How do you grip a patch of exposed hydrophobic side chains while also satisfying the charged and polar groups around it? That is the problem posed by this site on HPr, a phosphocarrier protein from Mycoplasmatota, where a helix displays isoleucine, methionine and leucine amid arginines, asparagines and open backbone.

The target sequence: MKDLTVTIIDPIGLHARPASFVASEASKYKSEILLTHNKIGRSGNLKSIMNILTLGIKKNDSITIKFNGEDESEALEGVKKSLIDNNIIEG

The starting binder, an antibody Fv: VH: QVQLVQSGAEVKKPGASVKVSCKASGYTSTDYLMHWVRQAPGQGLEWMGRIFVDIGMTKYAPRLQDRVTMTRDTSTSTVYMELSSLRSEDTAVYYCARIFFYEKDYWGQGTTVTVSS VL: DVVMTQSPLSLPVTLGQPASISCKSSQSLETPLEPAFVNWFQQRPGQSPRRLIYEVSYRDSGVPDRFSGSGSGTDFTLKISRVEAEDVGVYYCMQFNEDSSTFGQGTRLEIK

Predicted complex (target, then binder):
Amino acid sequence: MKDLTVTIIDPIGLHARPASFVASEASKYKSEILLTHNKIGRSGNLKSIMNILTLGIKKNDSITIKFNGEDESEALEGVKKSLIDNNIIEG
Amino acid sequence: QVQLVQSGAEVKKPGASVKVSCKASGYTSTDYLMHWVRQAPGQGLEWMGRIFVDIGMTKYAPRLQDRVTMTRDTSTSTVYMELSSLRSEDTAVYYCARIFFYEKDYWGQGTTVTVSS
Amino acid sequence: DVVMTQSPLSLPVTLGQPASISCKSSQSLETPLEPAFVNWFQQRPGQSPRRLIYEVSYRDSGVPDRFSGSGSGTDFTLKISRVEAEDVGVYYCMQFNEDSSTFGQGTRLEIK
Repeated sequence: MKDLTVTIIDPIGLHARPASFVASEASKYKSEILLTHNKIGRSGNLKSIMNILTLGIKKNDSITIKFNGEDESEALEGVKKSLIDNNIIEG
Repeated sequence: QVQLVQSGAEVKKPGASVKVSCKASGYTSTDYLMHWVRQAPGQGLEWMGRIFVDIGMTKYAPRLQDRVTMTRDTSTSTVYMELSSLRSEDTAVYYCARIFFYEKDYWGQGTTVTVSS
Repeated sequence: DVVMTQSPLSLPVTLGQPASISCKSSQSLETPLEPAFVNWFQQRPGQSPRRLIYEVSYRDSGVPDRFSGSGSGTDFTLKISRVEAEDVGVYYCMQFNEDSSTFGQGTRLEIK
């Protein structure tokens, strides 16, 4: 199991457009990928746009993403790159 | 204040198409998704589909996916639902609705579509 | 596609008495990573629907506390602790997932 804790810089948060990019990237991997909204303690499947949107993640919120599976290292690197490339977090 | 205003009632013949509009105001429509729900006379609610307004991505009810198209115009904060090859069983009130998880839901006033010969 | 089956379809209730509406899904609505996403809607005569409950058990703002939701897996329930005259209408459960949403058939609540 690996994890990544980051702060959201997108002005609107993890809304439909950035959620679609991150969910698409996460879906490339076999690992289970769990997203937690740290302030409220709710979690959801990072592979699901609908699940991401239920969390209500805004600018400046802290999130933790946990990766568990055979390809967990590759999944972490791919998702992190997607978050940076789409300006969701700082590089 | 959030408001969803739909286009007016329509009378159509079998085989025609109908396109219903839903104009959103009082919020940033690109932050949300929009549902379309219909209700035939004396019947229950039937989910038709949804659209993510920002990216235009749609999901449709399997029974309708060959005949329904949902689109949006982000410059006017308007979403559209078009249903083709109309039949008498498509006679219904058609609602747009912002149903967005933990936020209050909002419904349009409904658009009556009547399909008759 | 997920089927939501409500019971009863017709529910006559005496004023001030409790009411209970069941909704069953054709498959489990929760996974180890995802909670069940079940909403409950009320449609009063001649009106557009409004949501009462989201995510199984959370009451929307402005909904009286006599309404409550519960359930897990495939079985979900809406309860009204004491029915009032304004509660007359049709109640729908609705599930959603990544691919679709599905309403139950509706339960007509009437005062007898």

Antibody residues are marked HC for heavy chain or LC for light chain, and unmarked residues belong to HPr. Numbering runs sequentially along each chain. All structures and binding outcomes here are computational estimates, and none has been measured. Each variant is made from, and compared with, the best design so far, called the parent sequence.

Problem: What does LC L33I + LC E98D do to the starting design?

Solution: The calculation strongly favors it, and it becomes the parent sequence. In CDR-L1, LC I33 keeps the leucine's contacts with strand residues E32, L34 and N45, and adds a backbone-to-backbone hydrogen bond with N45. In CDR-L3, the shorter LC D98 still hydrogen-bonds to S48 and the I49 backbone, but now rests against M50 instead of bonding to its backbone. Either change could account for the gain.

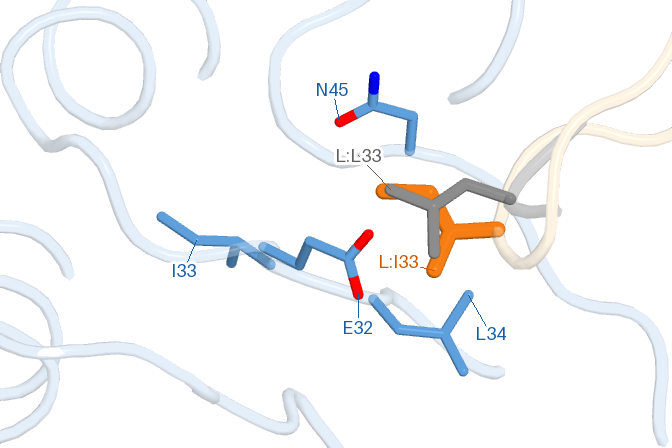
LC L33I beside target E32, L34 and N45, with the old side chain gray, the new one orange and target residues blue. Each close-up shows one of several predicted models, with close polar atoms joined by dashes; the text goes by what most predictions agree on, which may be fewer bonds.

Problem: How does LC E34S + LC D98I fare?

Solution: It is strongly disfavored. In the parent sequence, LC E34 hydrogen-bonds to N45, and LC D98 to S48 and the I49 backbone. The variant cannot be placed reliably on HPr, so its contacts are unknown. An isoleucine side chain cannot make the aspartate's hydrogen bonds, which is a plausible but unproven cause.

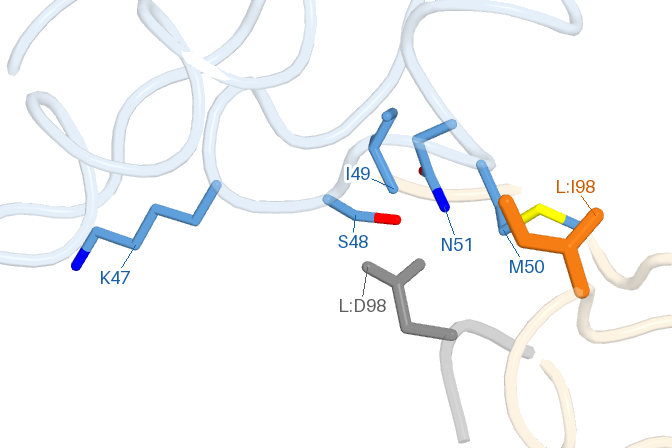
LC D98I, overlaid on the parent sequence's pose, near target S48, I49 and M50.

Problem: What about HC D54E + LC E34S + LC F37L?

Solution: This variant is favored, and all three changes carry forward. In CDR-H2, HC D54 forms a salt bridge with R17, whereas the longer HC E54 lies against R17 and reaches H15 with a hydrogen bond. LC S34 preserves the bond to N45, and LC L37 keeps T54 while letting go of N51. Elsewhere, HC F100 meets L53, and HC D31 engages H15 and A16. The credit cannot be divided, but the tolerance of LC S34 here points to LC D98I as the previous variant's trouble.

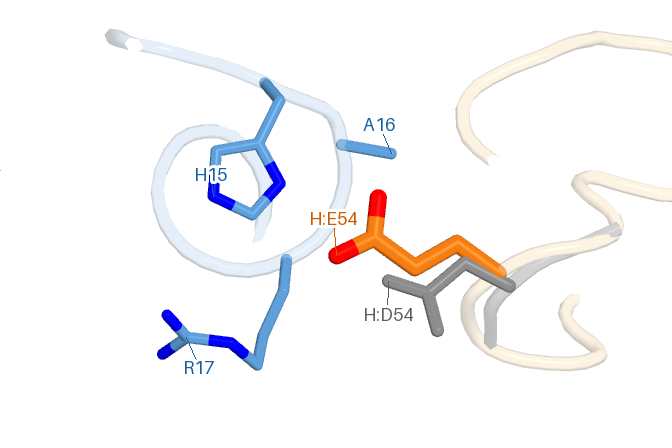
HC D54E with target H15, A16 and R17.

Problem: What happens when LC F96E replaces a ring with an acid in CDR-L3?

Solution: The calculation favors the change, and it joins the parent sequence. Both side chains lie against M50, so the local contacts do not explain the gain. Across the interface, HC E54 acquires a hydrogen bond to the R17 backbone while HC D31 leaves H15 and A16, suggesting a small shift in how the antibody sits.

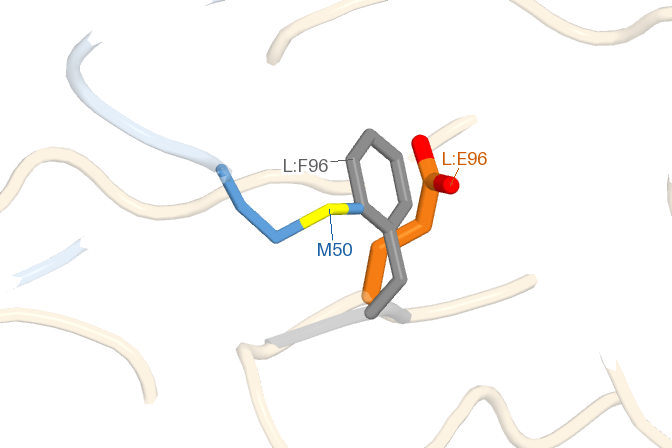
LC F96E next to target M50.

Problem: How does the site respond to HC F52W + HC F100L?

Solution: The pair is disfavored. HC W52 adds M50 to the phenylalanine's contacts with I49 and L53, but in CDR-H3, HC L100 loses the hold its predecessor has on L53. HC M57 also slips off I49. The larger ring may disturb its neighbors, or the leucine may simply fall short.

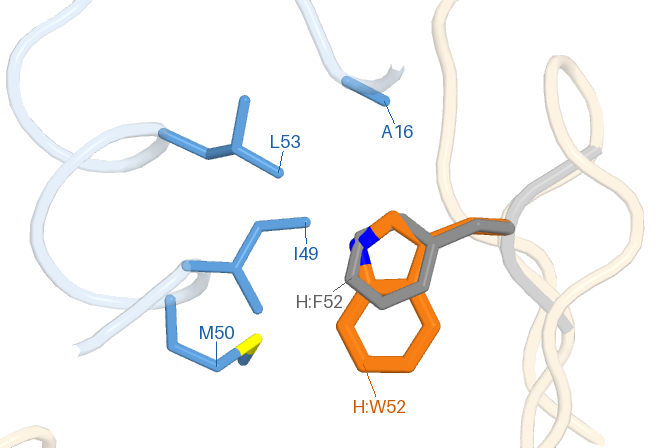
HC F52W among target A16, I49, M50 and L53.

Problem: Where does HC Y102L + LC Y58Q + LC D98M lead?

Solution: To a strongly disfavored variant. HC Y102 sits against T54 and G56, which leucine only grazes. In CDR-L2, LC Q58 gives up the tyrosine's contact with R42. LC M98 brushes the surface without the aspartate's hydrogen bonds to S48 and I49. All three positions lose something, so none can be singled out.

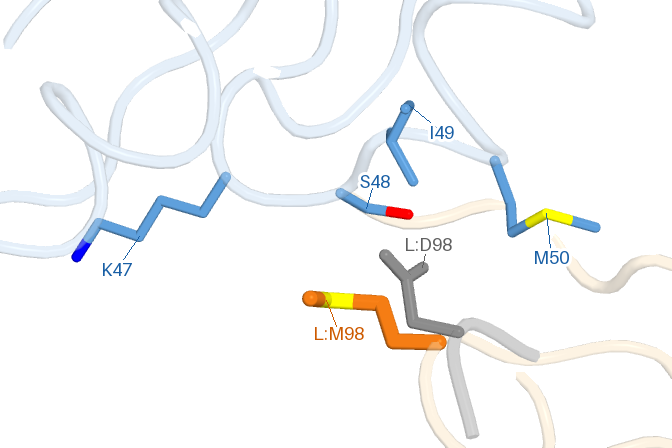
LC D98M near target K47, S48, I49 and M50.

Problem: What is the effect of HC Y102T + LC I33L + LC D98E?

Solution: The calculation disfavors it by a wide margin. The two light-chain changes restore starting residues, yet keep the parent sequence's contacts at those positions. The visible loss is at HC T102, which leaves G56 and hardly reaches T54, while HC F100 parts from L53 and LC S34 loses its bond to N45. The reversions may contribute too, since they undo a strongly favored pair.

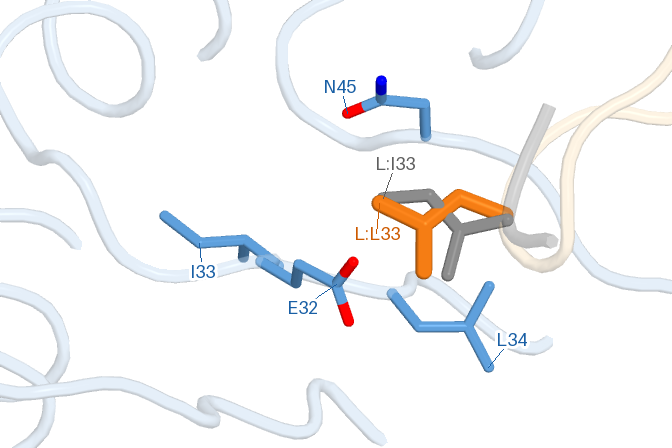
LC I33L against target E32, L34 and N45.

Problem: What does HC D31I do in CDR-H1?

Solution: It is essentially neutral and is not kept. The aspartate only skims I12, whereas isoleucine settles against both I12 and H15. Extra contact with this target loop brings no clear gain in predicted binding.

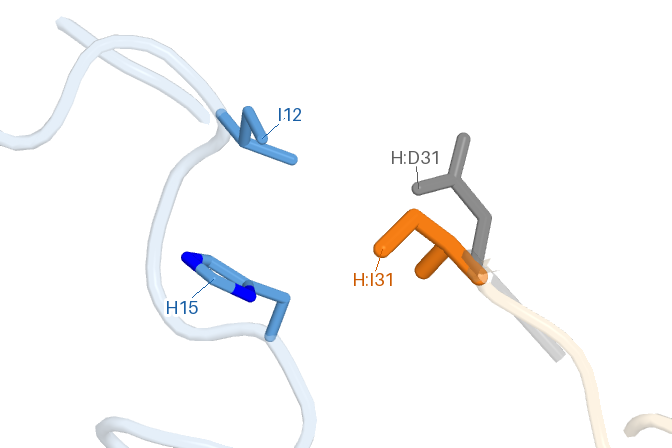
HC D31I beside target I12 and H15.

Problem: How does HC F101M + LC E55W compare with the parent sequence?

Solution: It is disfavored. HC F101 spans M50, L53 and T54 on the helix, and methionine retains only L53 and T54. LC W55 touches R42 and T54 but sacrifices the glutamate's salt bridge with R42. HC Y102 also loses T54 and LC Y58 loses R42, perhaps because the tryptophan crowds them.

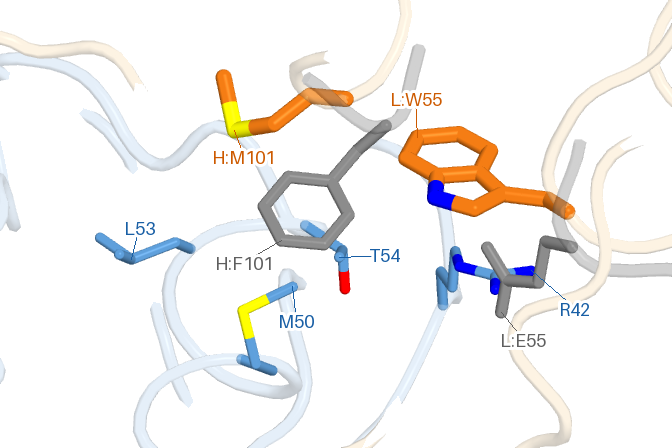
HC F101M + LC E55W with target R42, M50, L53 and T54.

Problem: What comes of LC I33V + LC D98N?

Solution: The calculation disfavors this pair. LC V33 has the same partners as isoleucine, and LC N98 keeps the hydrogen bonds to S48 and I49, though it no longer leans on M50. HC E54 loses its bond to the A16 backbone. The missing charge or the valine's smaller surface could matter, but the contacts do not settle it.

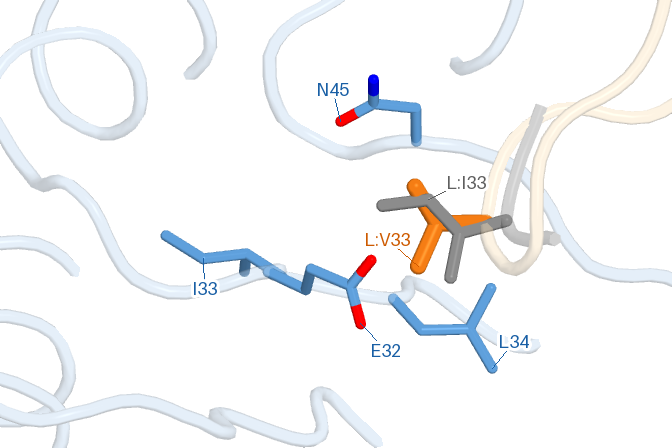
LC I33V alongside target E32, L34 and N45.

Problem: What if LC P35L replaces a proline in CDR-L1?

Solution: The result is about even, so the parent sequence stands. Proline makes only glancing contact with S43, G44 and N51. Leucine rests on S43 and G44, and its backbone hydrogen-bonds to N51. Meanwhile HC E54 loosens at A16 and R17 and HC M57 leaves I49, so gains and losses may cancel.

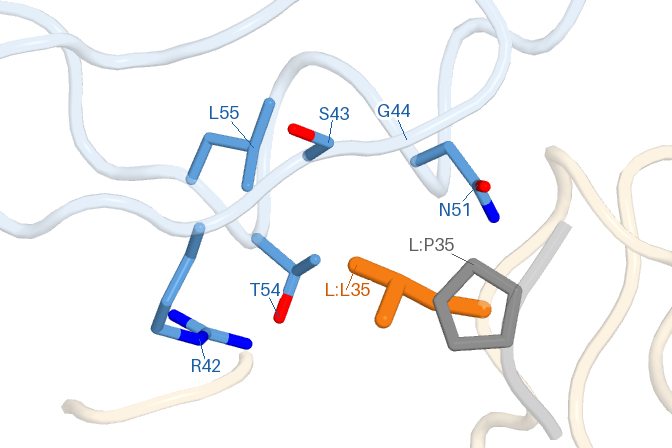
LC P35L near target S43, G44 and N51.

Problem: How does HC L33W + LC L37T turn out?

Solution: It is heavily disfavored. HC L33 hardly reaches M50, and the much larger tryptophan still only brushes M50 and L53. LC T37 drops the leucine's contact with T54. In CDR-H2, HC F52 loses I49 and HC E54 loses part of its hold on R17, as might happen if the added bulk displaced that loop.

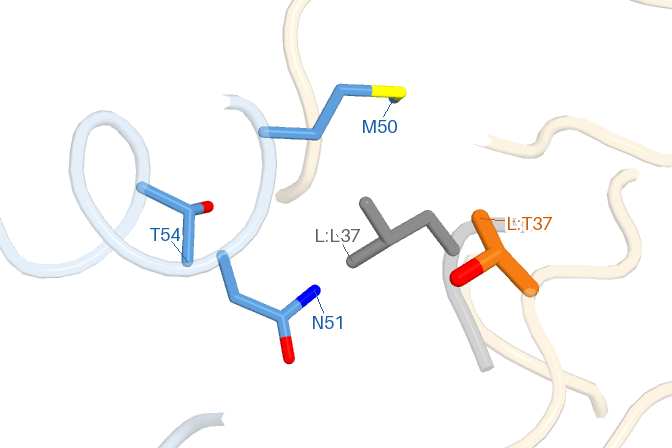
LC L37T with target M50, N51 and T54.

Problem: What does the calculation make of HC E54D + HC Y102R?

Solution: It disfavors the variant. HC E54 combines a salt bridge to R17 with hydrogen bonds to H15 and the backbone of A16 and R17, and the shorter aspartate keeps only the salt bridge. HC R102 abandons the tyrosine's seat on T54 and G56 and brings a positive charge close to R42. Lost reach and charge repulsion are both plausible costs.

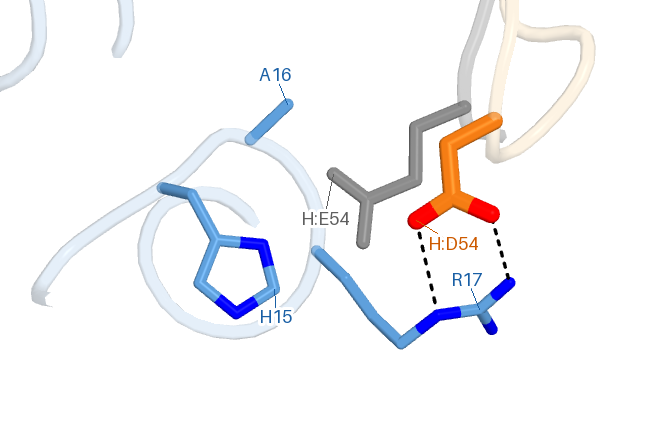
HC E54D beside target H15, A16 and R17.

Problem: And what of HC E54D + LC S34Y?

Solution: This combination is strongly disfavored. HC D54 holds R17 through packing, a salt bridge and a hydrogen bond, but misses H15 and A16. LC Y34 presses on N45 where serine makes a hydrogen bond, and neighboring LC I33 loses both its packing and its backbone bond with N45. The ring may be prying CDR-L1 away from the strand.

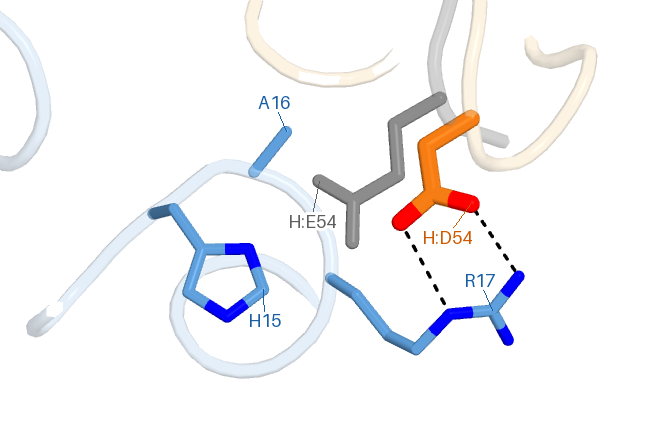
HC E54D in this variant, with target H15, A16 and R17.

Problem: What follows from HC Y102F + LC I33Q?

Solution: The variant is disfavored, for reasons the contacts leave unclear. HC F102 covers T54 and G56 as tyrosine does, and LC Q33 keeps the isoleucine's contacts while adding a hydrogen bond to E32. HC E54 does lose its bond to A16. The tyrosine hydroxyl may matter, or stripping water from glutamine may cost more than its new bond returns.

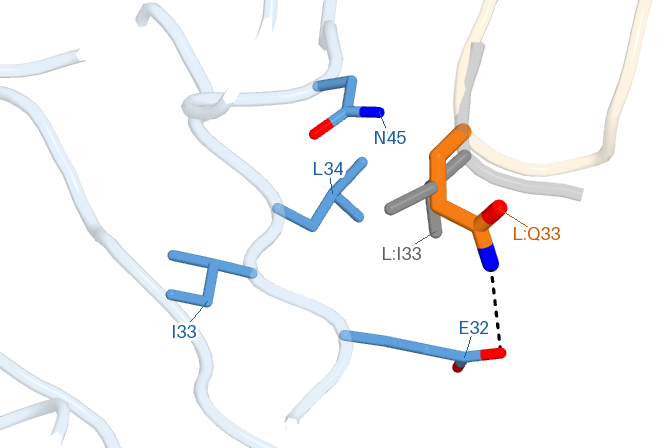
LC I33Q next to target E32, L34 and N45.

Problem: How does HC R50Y + LC I33A perform?

Solution: The calculation strongly disfavors it. HC Y50 contacts M50, just as the arginine does. LC A33 retains the backbone bond with N45 but loses the packing against E32, L34 and N45, while LC S34 loses its N45 bond and LC Y58 leaves R42. Alanine looks too small for this surface, although the heavy-chain change may share the blame.

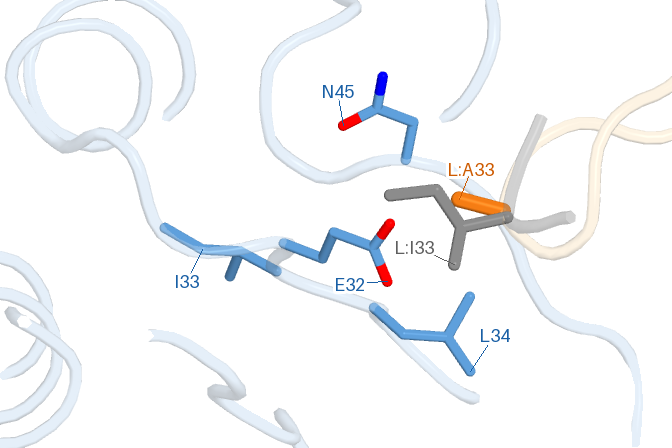
LC I33A facing target E32, L34 and N45.

The best design overall is the parent sequence established by the fourth variant. It carries HC D54E + LC L33I + LC E34S + LC F37L + LC F96E + LC E98D, is strongly favored over the start, and has a confidently predicted interface.

Its sequence: VH: QVQLVQSGAEVKKPGASVKVSCKASGYTSTDYLMHWVRQAPGQGLEWMGRIFVEIGMTKYAPRLQDRVTMTRDTSTSTVYMELSSLRSEDTAVYYCARIFFYEKDYWGQGTTVTVSS VL: DVVMTQSPLSLPVTLGQPASISCKSSQSLETPISPALVNWFQQRPGQSPRRLIYEVSYRDSGVPDRFSGSGSGTDFTLKISRVEAEDVGVYYCMQENDDSSTFGQGTRLEIK

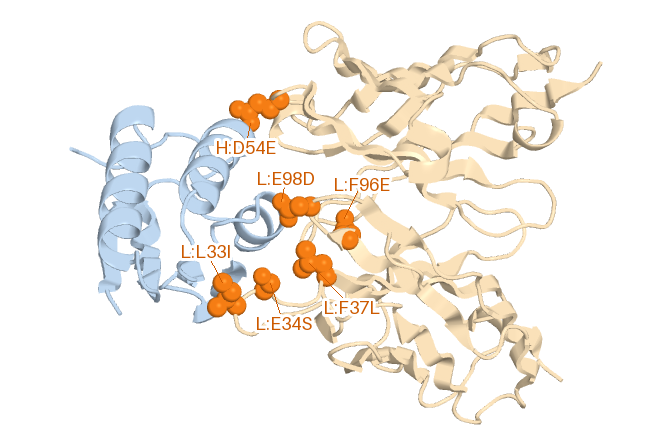
The final complex, with HPr pale blue, the antibody pale orange and side chains that differ from the start as orange spheres.

So what does HPr want from a binder? Over the helix bearing I49, M50, L53 and T54, the predictions favor a largely aromatic cover of HC F52, HC F100, HC F101 and HC Y102, supported by HC M57 and LC L37. Not every neighbor need be hydrophobic: HC R50 lies against M50, and so does LC E96, the only change shown to be favored on its own.

Around that center, they favor acids of the appropriate length: HC E54 reaching H15, A16 and R17, the shorter LC D98 at S48 and the I49 backbone, and LC E55 opposite R42. On the strands, they favor the branched, hydrophobic LC I33 beside a small hydrogen-bonding LC S34 at N45.

The warnings are less certain, because they come from combined changes. The predictions argue against removing the CDR-H3 rings, replacing LC D98, shrinking LC I33, putting a bulky ring at LC S34 or HC L33, and placing positive charge near R42. Added contact alone, as with HC D31I or LC P35L, is not enough to improve predicted binding.